Side-chain choices in a minibinder for a DUF393 protein

A tryptophan set among helical leucines is the landmark of this site on a DUF393 domain-containing protein from Halomonadaceae. The surface around it is largely hydrophobic and bordered by arginines. The binder is a 72-residue minibinder. All structures and effects on binding described here are computed rather than measured.

Target sequence: MPHQNPRPDTSDTTDPQGASPRLRLVYDGECPMCRRYVRLQRIRRDVGELELIDGRAPGQARDELTAQGIDLDEGFALQVGERWYHGSDALHRMTLLGTRSGVFNRLMYRLFADQARTAQLYPWLRGCRNGLLRLLGKPPMDNLRR

Starting binder: DKELAKKILKKNKKELEKIKKEGKSKKLKFKAIKLFPFSIFVILILGEDDEEILKEFMEDVEDYLEFFKKVN

Predicted complex (target, then binder):
């Protein structure tokens, strides 16, 4: 009786193709700045529903990003379909997918809808995040094992 | 935290109004460049769900951006 390999990689074969694109945001759950952003930022209804994943917890998304060399201490990561966006690109993409109803989301749009402006502001925001974590005594996520 | 955020944003708002009133000195432009990222940080770290504080910051952001368009 020939033996079939039942599951060489099962994660790709379990997703129905008739659904909205996969939307996952892997962020720092110990960073108050990141926590407030994910609580207040809304995605437009016609784009789909965003899954929020704490990058400090072990999990498939964290492992996938680590295998790609994506440093979660340099920025959060947004998955749209099969593609990951990282850091300033992820923030810019989140902004383009976001609603503009509500003051917070309109503010985010005003700040980050331009990709070049987002890239100029992002190192400052990352520096603030890193300083905040040091002040709070939180270690880096260090998902790349540095 | 909330009270600290309100104090900081009020102070930054006063500085932005001063920059808008005093025009285009190089020193005031440099202050505005530093105040902008710091105000964003304050909103993201110490800010609230309160639409009033976000709306007030949105006005500060618009003034900052308008100022730099006119100077550059």
């Amino acid at each position: 009786m020939p033996h079939q390999n039942p599951r060489p990689d099962t994660s790709d074969t379990t997703d129905p193709q008739g659904a909205s694109p996969r939307l996952r945001l892997v962020y720092d759950g110990e960073c108050p700045m990141c926590r407030r952003y994910v609580r207040l930022q809304r995605i437009r209804r016609d784009v789909g529903e965003l899954e929020l994943i704490d990058g400090r917890a072990p999990g498939q998304a964290r492992d996938e990003l680590t295998a790609q060399g994506i440093d979660l201490d340099e920025g959060f990561a947004l998955q749209v379909g099969e593609r990951w966006y990282h850091g300033s690109d992820a923030l810019h993409r989140m902004t383009l997918l976001g609603t503009r109803s509500g003051v917070f989301n309109r503010l985010m749009y005003r700040l980050f809808a331009d990709q070049a402006r987002t890239a100029q502001l992002y190192p400052w925001l990352r520096g603030c995040r890193n300083g905040l974590l040091r002040l709070l005594g939180k270690p880096p996520m260090d998902n790349l094992r540095r | 935290d909330k009270e600290l955020a309100k104090k900081i944003l009020k102070k930054n708002k006063k500085e932005l109004e001063k920059i808008k009133k005093e025009g285009k000195s190089k020193k005031l432009k440099f202050k505005a460049i530093k105040l902008f990222p710091f105000s964003i940080f304050v909103i993201l770290i110490l800010g609230e769900d309160d639409e009033e504080i976000l709306k007030e910051f949105m006005e500060d952001v618009e003034d900052y951006l308008e100022f730099f368009k006119k100077v550059n």

The binder's second helix runs past target Leu111, Leu121 and Trp124 toward Met33, while its third helix covers target Val103, Phe104, Leu107 and Arg110. Every replacement is in the binder. Each variant is built on and compared with the running best, initially the starting design.

The first replacement is leucine 65 to proline, where the third helix rests against target Arg110. It is predicted to weaken binding and is dropped. The variant cannot be placed reliably, but proline lacks the backbone NH that a helix uses for hydrogen bonding, so distortion is a likely cause.

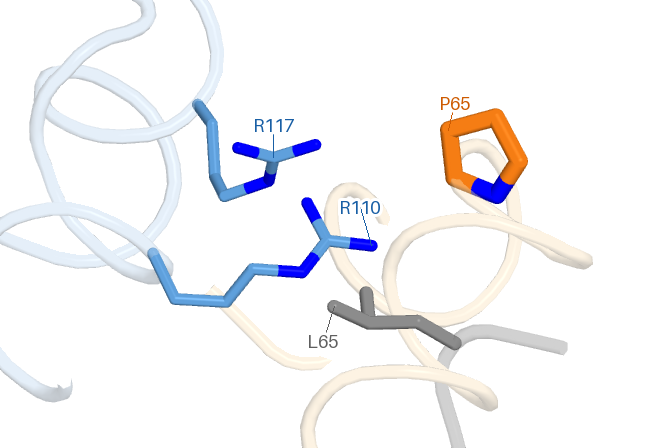
Leucine 65 to proline, laid onto the earlier design's pose, with the old side chain gray, the new one orange, and target Arg110 and Arg117 blue. Dashes in these pictures mark polar contacts in a single prediction; the text follows the consensus of the predictions, so the two can differ.

Isoleucine 45 to valine shortens a second-helix residue touching target Pro32, Met33 and Leu132. The modelled interaction gets much stronger, and this becomes the running best. Valine keeps Met33 and Leu132 but leaves Pro32. Removing one carbon may relieve crowding while preserving a branched, hydrophobic shape.

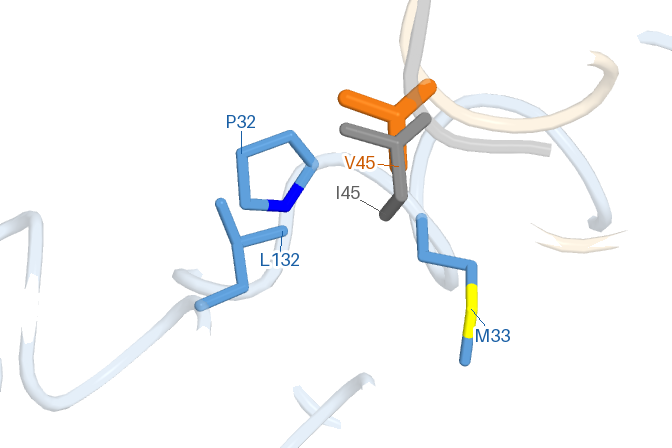
Isoleucine 45 to valine beside target Pro32, Met33 and Leu132.

Earlier in that helix, isoleucine 33 to glutamine alters a residue that only grazes target Trp124. The variant is superior by the score and is carried forward. Glutamine lies against the tryptophan, probably because its longer side chain reaches the ring more easily.

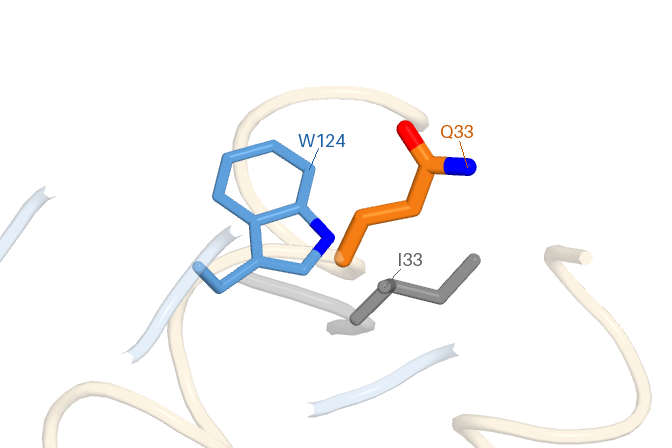
Isoleucine 33 to glutamine beside target Trp124.

Phenylalanine 57 to methionine changes a third-helix contact with target Leu107. This is predicted to destabilize the complex greatly, so phenylalanine stays. Methionine still meets Leu107, and binder Val61 gains target Leu111, so the contacts alone do not explain the loss. A rigid ring may fill the space better than a flexible chain.

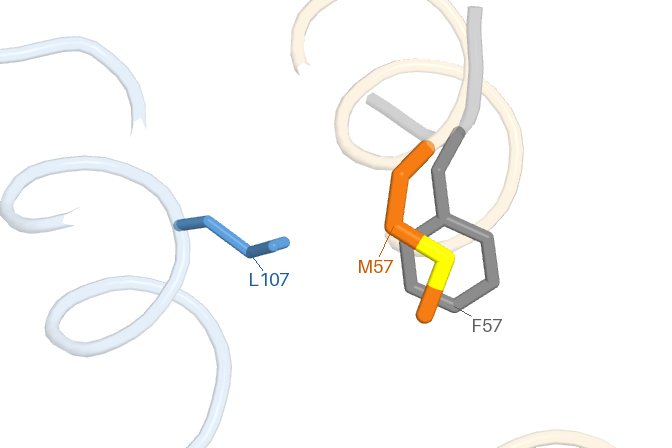
Phenylalanine 57 to methionine with target Leu107.

Isoleucine 40 to valine trims a second-helix residue nestled among target Leu111, Leu121 and Leu125. The modelled interaction gets weaker, and isoleucine is retained. Valine no longer reaches Leu121, suggesting that it underfills this hydrophobic hollow. The same trimming helps at position 45, so its effect depends on the surroundings.

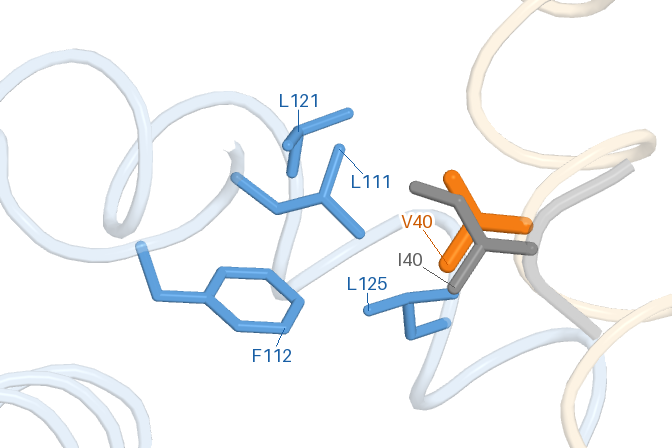
Isoleucine 40 to valine among target Leu111, Phe112, Leu121 and Leu125.

The next variant combines glutamine 33 to isoleucine with lysine 34 to isoleucine. Both old residues lie against target Trp124. It is far inferior by the score, and neither replacement is kept. Binder Ile34 touches the ring, but Ile33 has no consistent contact, and binder Phe30 loses the tryptophan amid other shifts. Undoing the favorable glutamine plausibly contributes, though this pair cannot separate the two effects.

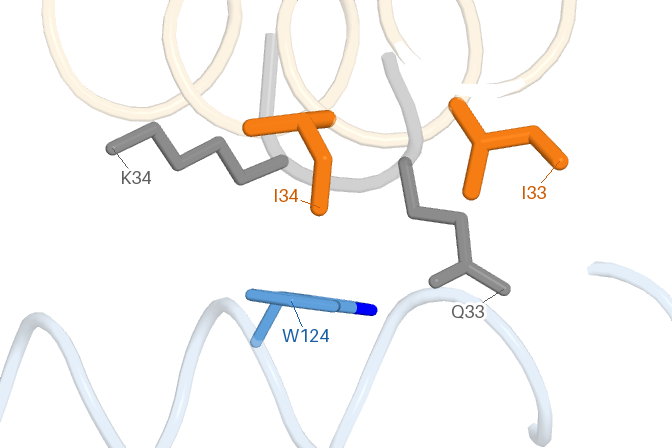
Glutamine 33 to isoleucine and lysine 34 to isoleucine around target Trp124.

In the loop between the two helices, aspartate 49 to methionine replaces a residue that forms a salt bridge with target Arg39. The change is predicted to weaken binding and is set aside. Methionine meets target Arg36, Leu40 and Phe104, but this packing apparently does not repay the lost charge pairing.

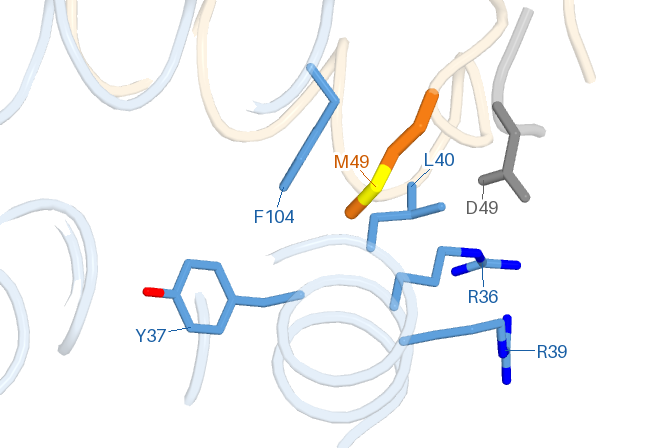
Aspartate 49 to methionine near target Arg36, Arg39, Leu40 and Phe104.

Methionine 58 to phenylalanine comes together with leucine 65 to asparagine in the third helix. In the running best, the methionine touches target Leu107 and the leucine touches target Arg110 and Arg117. The modelled interaction gets much weaker, and both are discarded. No dependable arrangement emerges. The ring might crowd the interface, or asparagine might sacrifice packing and helix stability.

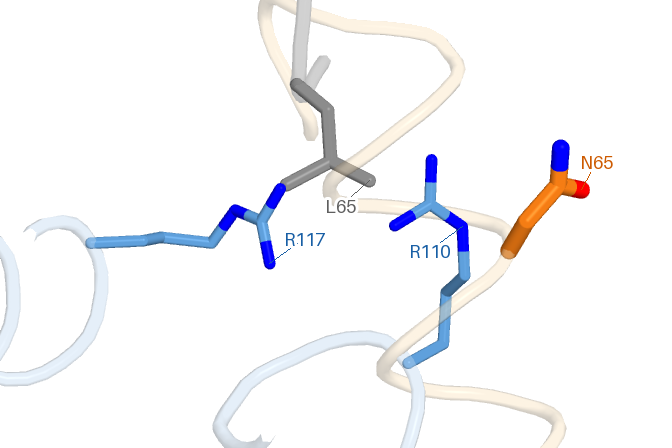
Leucine 65 to asparagine, overlaid on the earlier design's pose, with target Arg110 and Arg117.

Phenylalanine 57 to glycine removes the side chain facing target Leu107. This is predicted to weaken binding sharply and is rejected. Glycine makes no lasting contact, and the interface shifts, with binder Ile40 losing target Leu125. Together with the methionine result, this suggests that the ring's bulk and shape matter. Glycine may also loosen the helix.

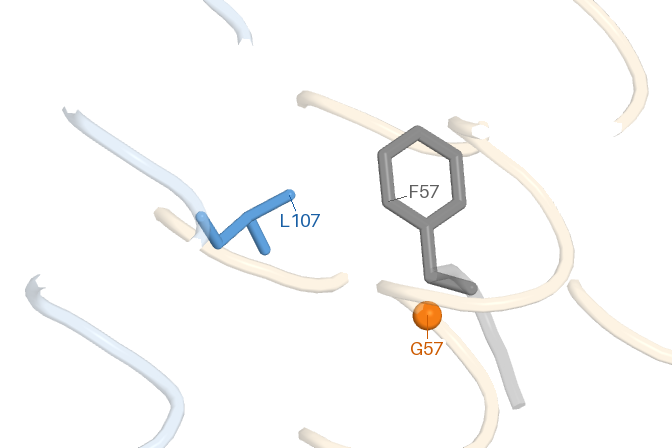
Phenylalanine 57 to glycine with target Leu107.

Leucine 54 to valine alters a third-helix residue seated against target Val103 and Phe104. The variant is far inferior by the score, so leucine remains. Its contacts are uncertain, but valine is shorter and less suited to helices, and either property could be responsible.

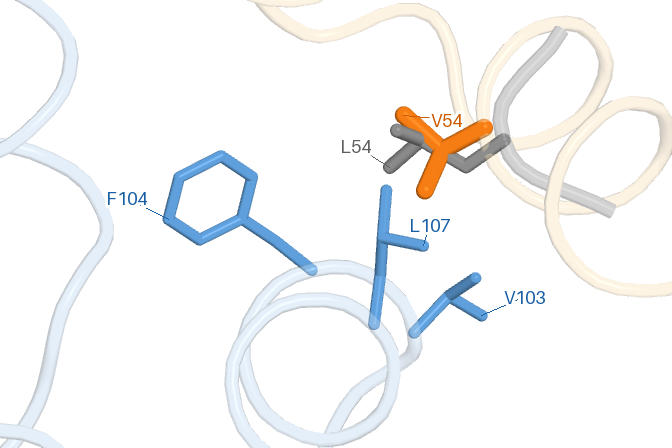
Leucine 54 to valine near target Val103, Phe104 and Leu107.

Aspartate 49 to glutamate is paired with asparagine 72 to aspartate. The loop aspartate bridges to target Arg39, while the terminal asparagine just brushes target Gln120. The pair is predicted to destabilize the complex severely and is not adopted. The model gives no trustworthy placement, leaving it unclear whether the longer loop side chain, the added terminal charge or both are at fault.

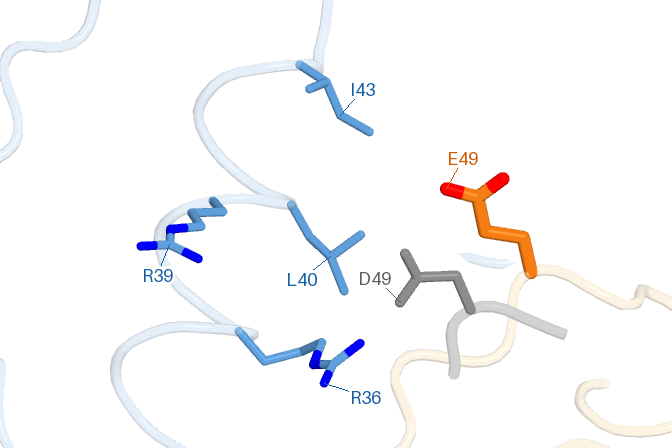
Aspartate 49 to glutamate near target Arg36, Arg39, Leu40 and Ile43.

Glutamate 51 to leucine changes a residue early in the third helix that skims target Val103. The modelled interaction gets far weaker, and glutamate stays. There is no reliable structure to explain why. Acidic residues often stabilize the start of a helix, so the glutamate may be supporting the binder's own fold.

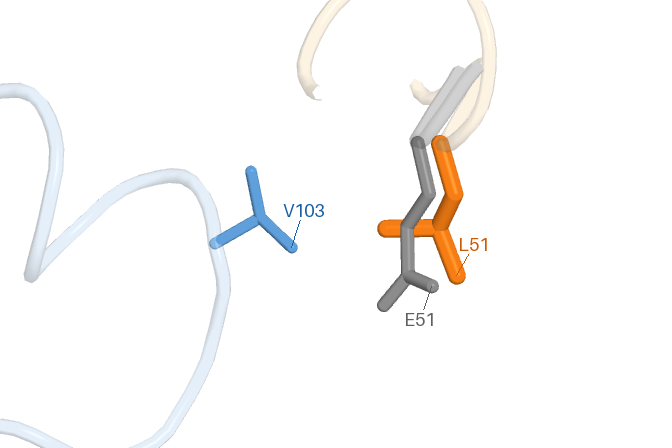
Glutamate 51 to leucine beside target Val103.

Phenylalanine 36 to leucine affects a second-helix contact with target Leu111 and Leu121. It is predicted to strengthen binding and joins the running best. Leucine keeps both partners, while binder Leu44 gains target Tyr37 and binder Glu62 settles against target Arg110. The smaller side chain may let both helices sit more snugly.

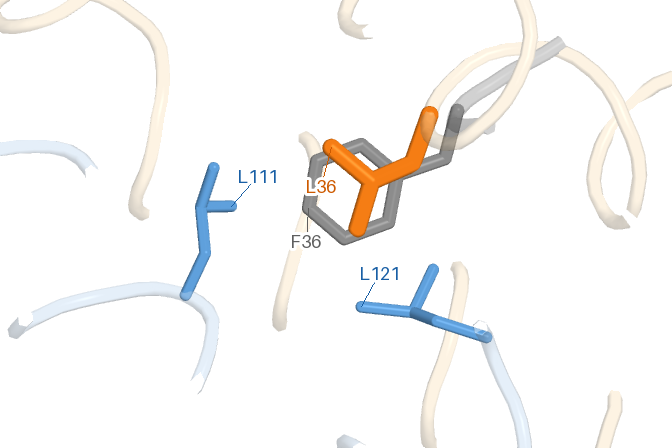
Phenylalanine 36 to leucine with target Leu111 and Leu121.

Proline 37 to alanine and phenylalanine 41 to methionine are made together in the second helix. The proline touches target Leu121 and Trp124, and the phenylalanine touches target Met33, Cys128 and Leu132. The pair is predicted to stabilize the complex, and both are carried forward. Alanine meets target Trp124 and Leu125, methionine keeps the phenylalanine's partners, and binder Gln33 gains hydrogen bonds to target Gln120 and Trp124. A more regular helix or a more adaptable side chain could explain the gain, but neither replacement can be credited alone.

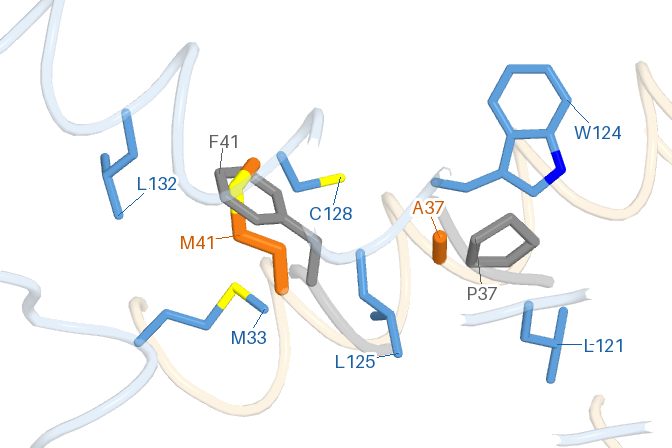
Proline 37 to alanine and phenylalanine 41 to methionine with target Met33, Leu121, Trp124, Leu125, Cys128 and Leu132.

Lysine 34 to isoleucine, now by itself, changes a residue leaning on target Trp124. Predicted binding is about the same, and lysine stays. Isoleucine also touches the ring, though binder Gln33 stops resting against it. Either side chain seems to supply enough hydrocarbon surface. This points toward position 33 in the earlier double replacement, although the surrounding design has since changed.

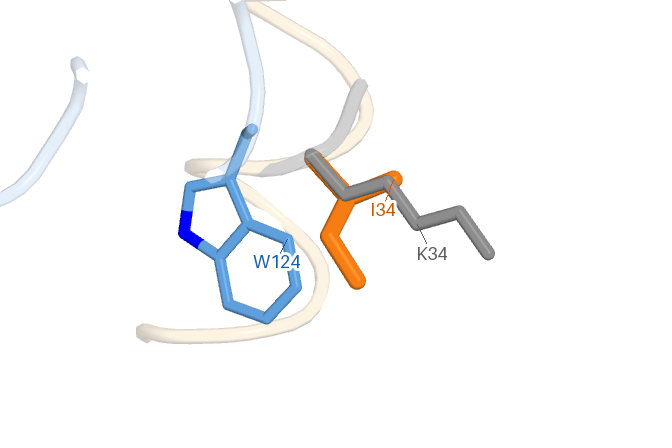
Lysine 34 to isoleucine beside target Trp124.

Methionine 58 to glutamate puts a charge where the running best touches target Arg106 and Leu107. The variant is inferior by the score and is dropped. Glutamate forms a salt bridge with Arg106 but leaves Leu107, and binder Leu36 loses target Leu111 and Leu121. Hydrophobic coverage appears to be worth more here than an added ion pair.

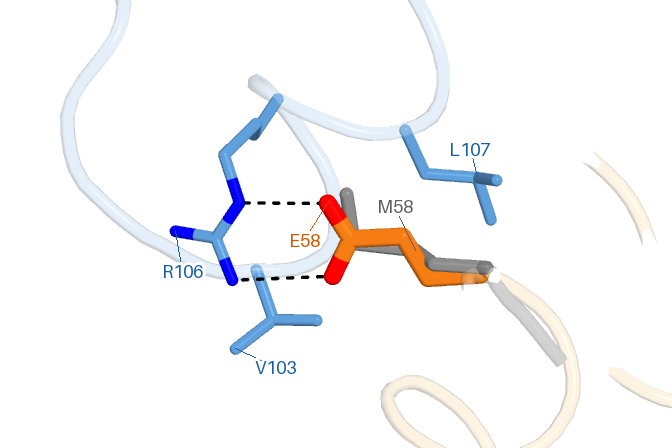
Methionine 58 to glutamate near target Val103, Arg106 and Leu107.

Leucine 44 to isoleucine moves the branch in a second-helix residue that touches target Met33, Arg36, Tyr37 and Phe104 and makes a backbone hydrogen bond to Arg36. The modelled interaction is essentially unchanged, so leucine is kept. Isoleucine loses Tyr37 and the hydrogen bond, and binder Asp49 loses the salt bridge it now makes with target Arg36. The contacts do not explain why this costs so little.

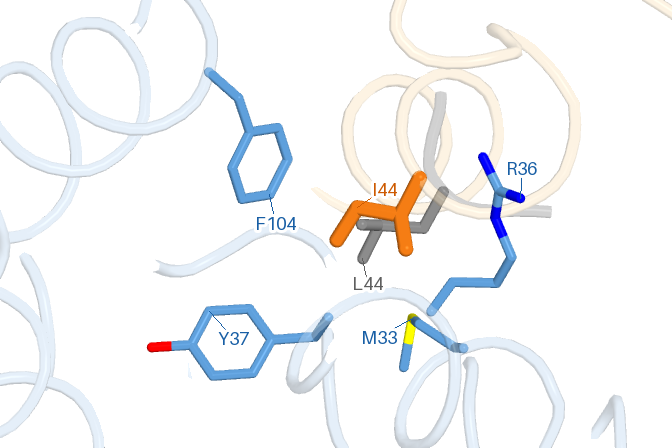
Leucine 44 to isoleucine among target Met33, Arg36, Tyr37 and Phe104.

Phenylalanine 38 to leucine alters a second-helix residue in marginal contact with target Cys128. The variant is about level by the score, leaving the running best in place. Leucine is just as peripheral, which probably explains the tolerance.

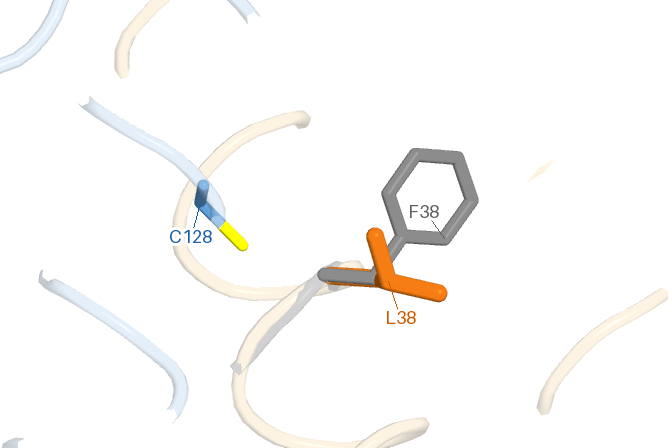
Phenylalanine 38 to leucine near target Cys128.

The best design overall carries isoleucine 33 to glutamine, phenylalanine 36 to leucine, proline 37 to alanine, phenylalanine 41 to methionine and isoleucine 45 to valine. It is far superior to the start by the score, and its interface is predicted with confidence.

Final binder: DKELAKKILKKNKKELEKIKKEGKSKKLKFKAQKLLAFSIMVILVLGEDDEEILKEFMEDVEDYLEFFKKVN

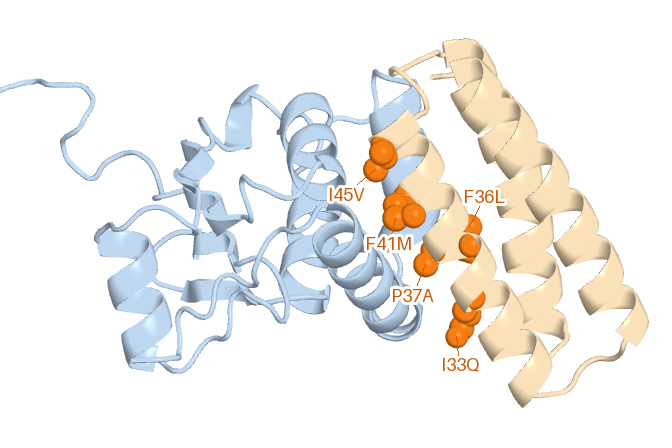
The whole final complex, with the target pale blue, the binder pale orange and the side chains that differ from the start as orange spheres.

Against this target, the predictions favor carefully sized hydrophobic side chains on the binder's second helix: Leu36 and Ile40 against the target's leucines, the smaller Val45 beside target Met33, and leucine or isoleucine at 44. Binder Ala37 and Met41 are favored as a pair, and Gln33 offers target Trp124 both packing and a hydrogen bond. Binder positions 34 and 38 tolerate the single replacements tried.

On the binder's third helix, the predictions favor Leu54, an aromatic Phe57 and Met58 over target Val103, Phe104 and Leu107, with binder Glu62 and Leu65 meeting target Arg110. They also favor keeping binder Asp49 and Glu51 over hydrophobic substitutes. The changes to avoid are smaller side chains at binder positions 40, 54 and 57, a negative charge at 58, and proline at 65.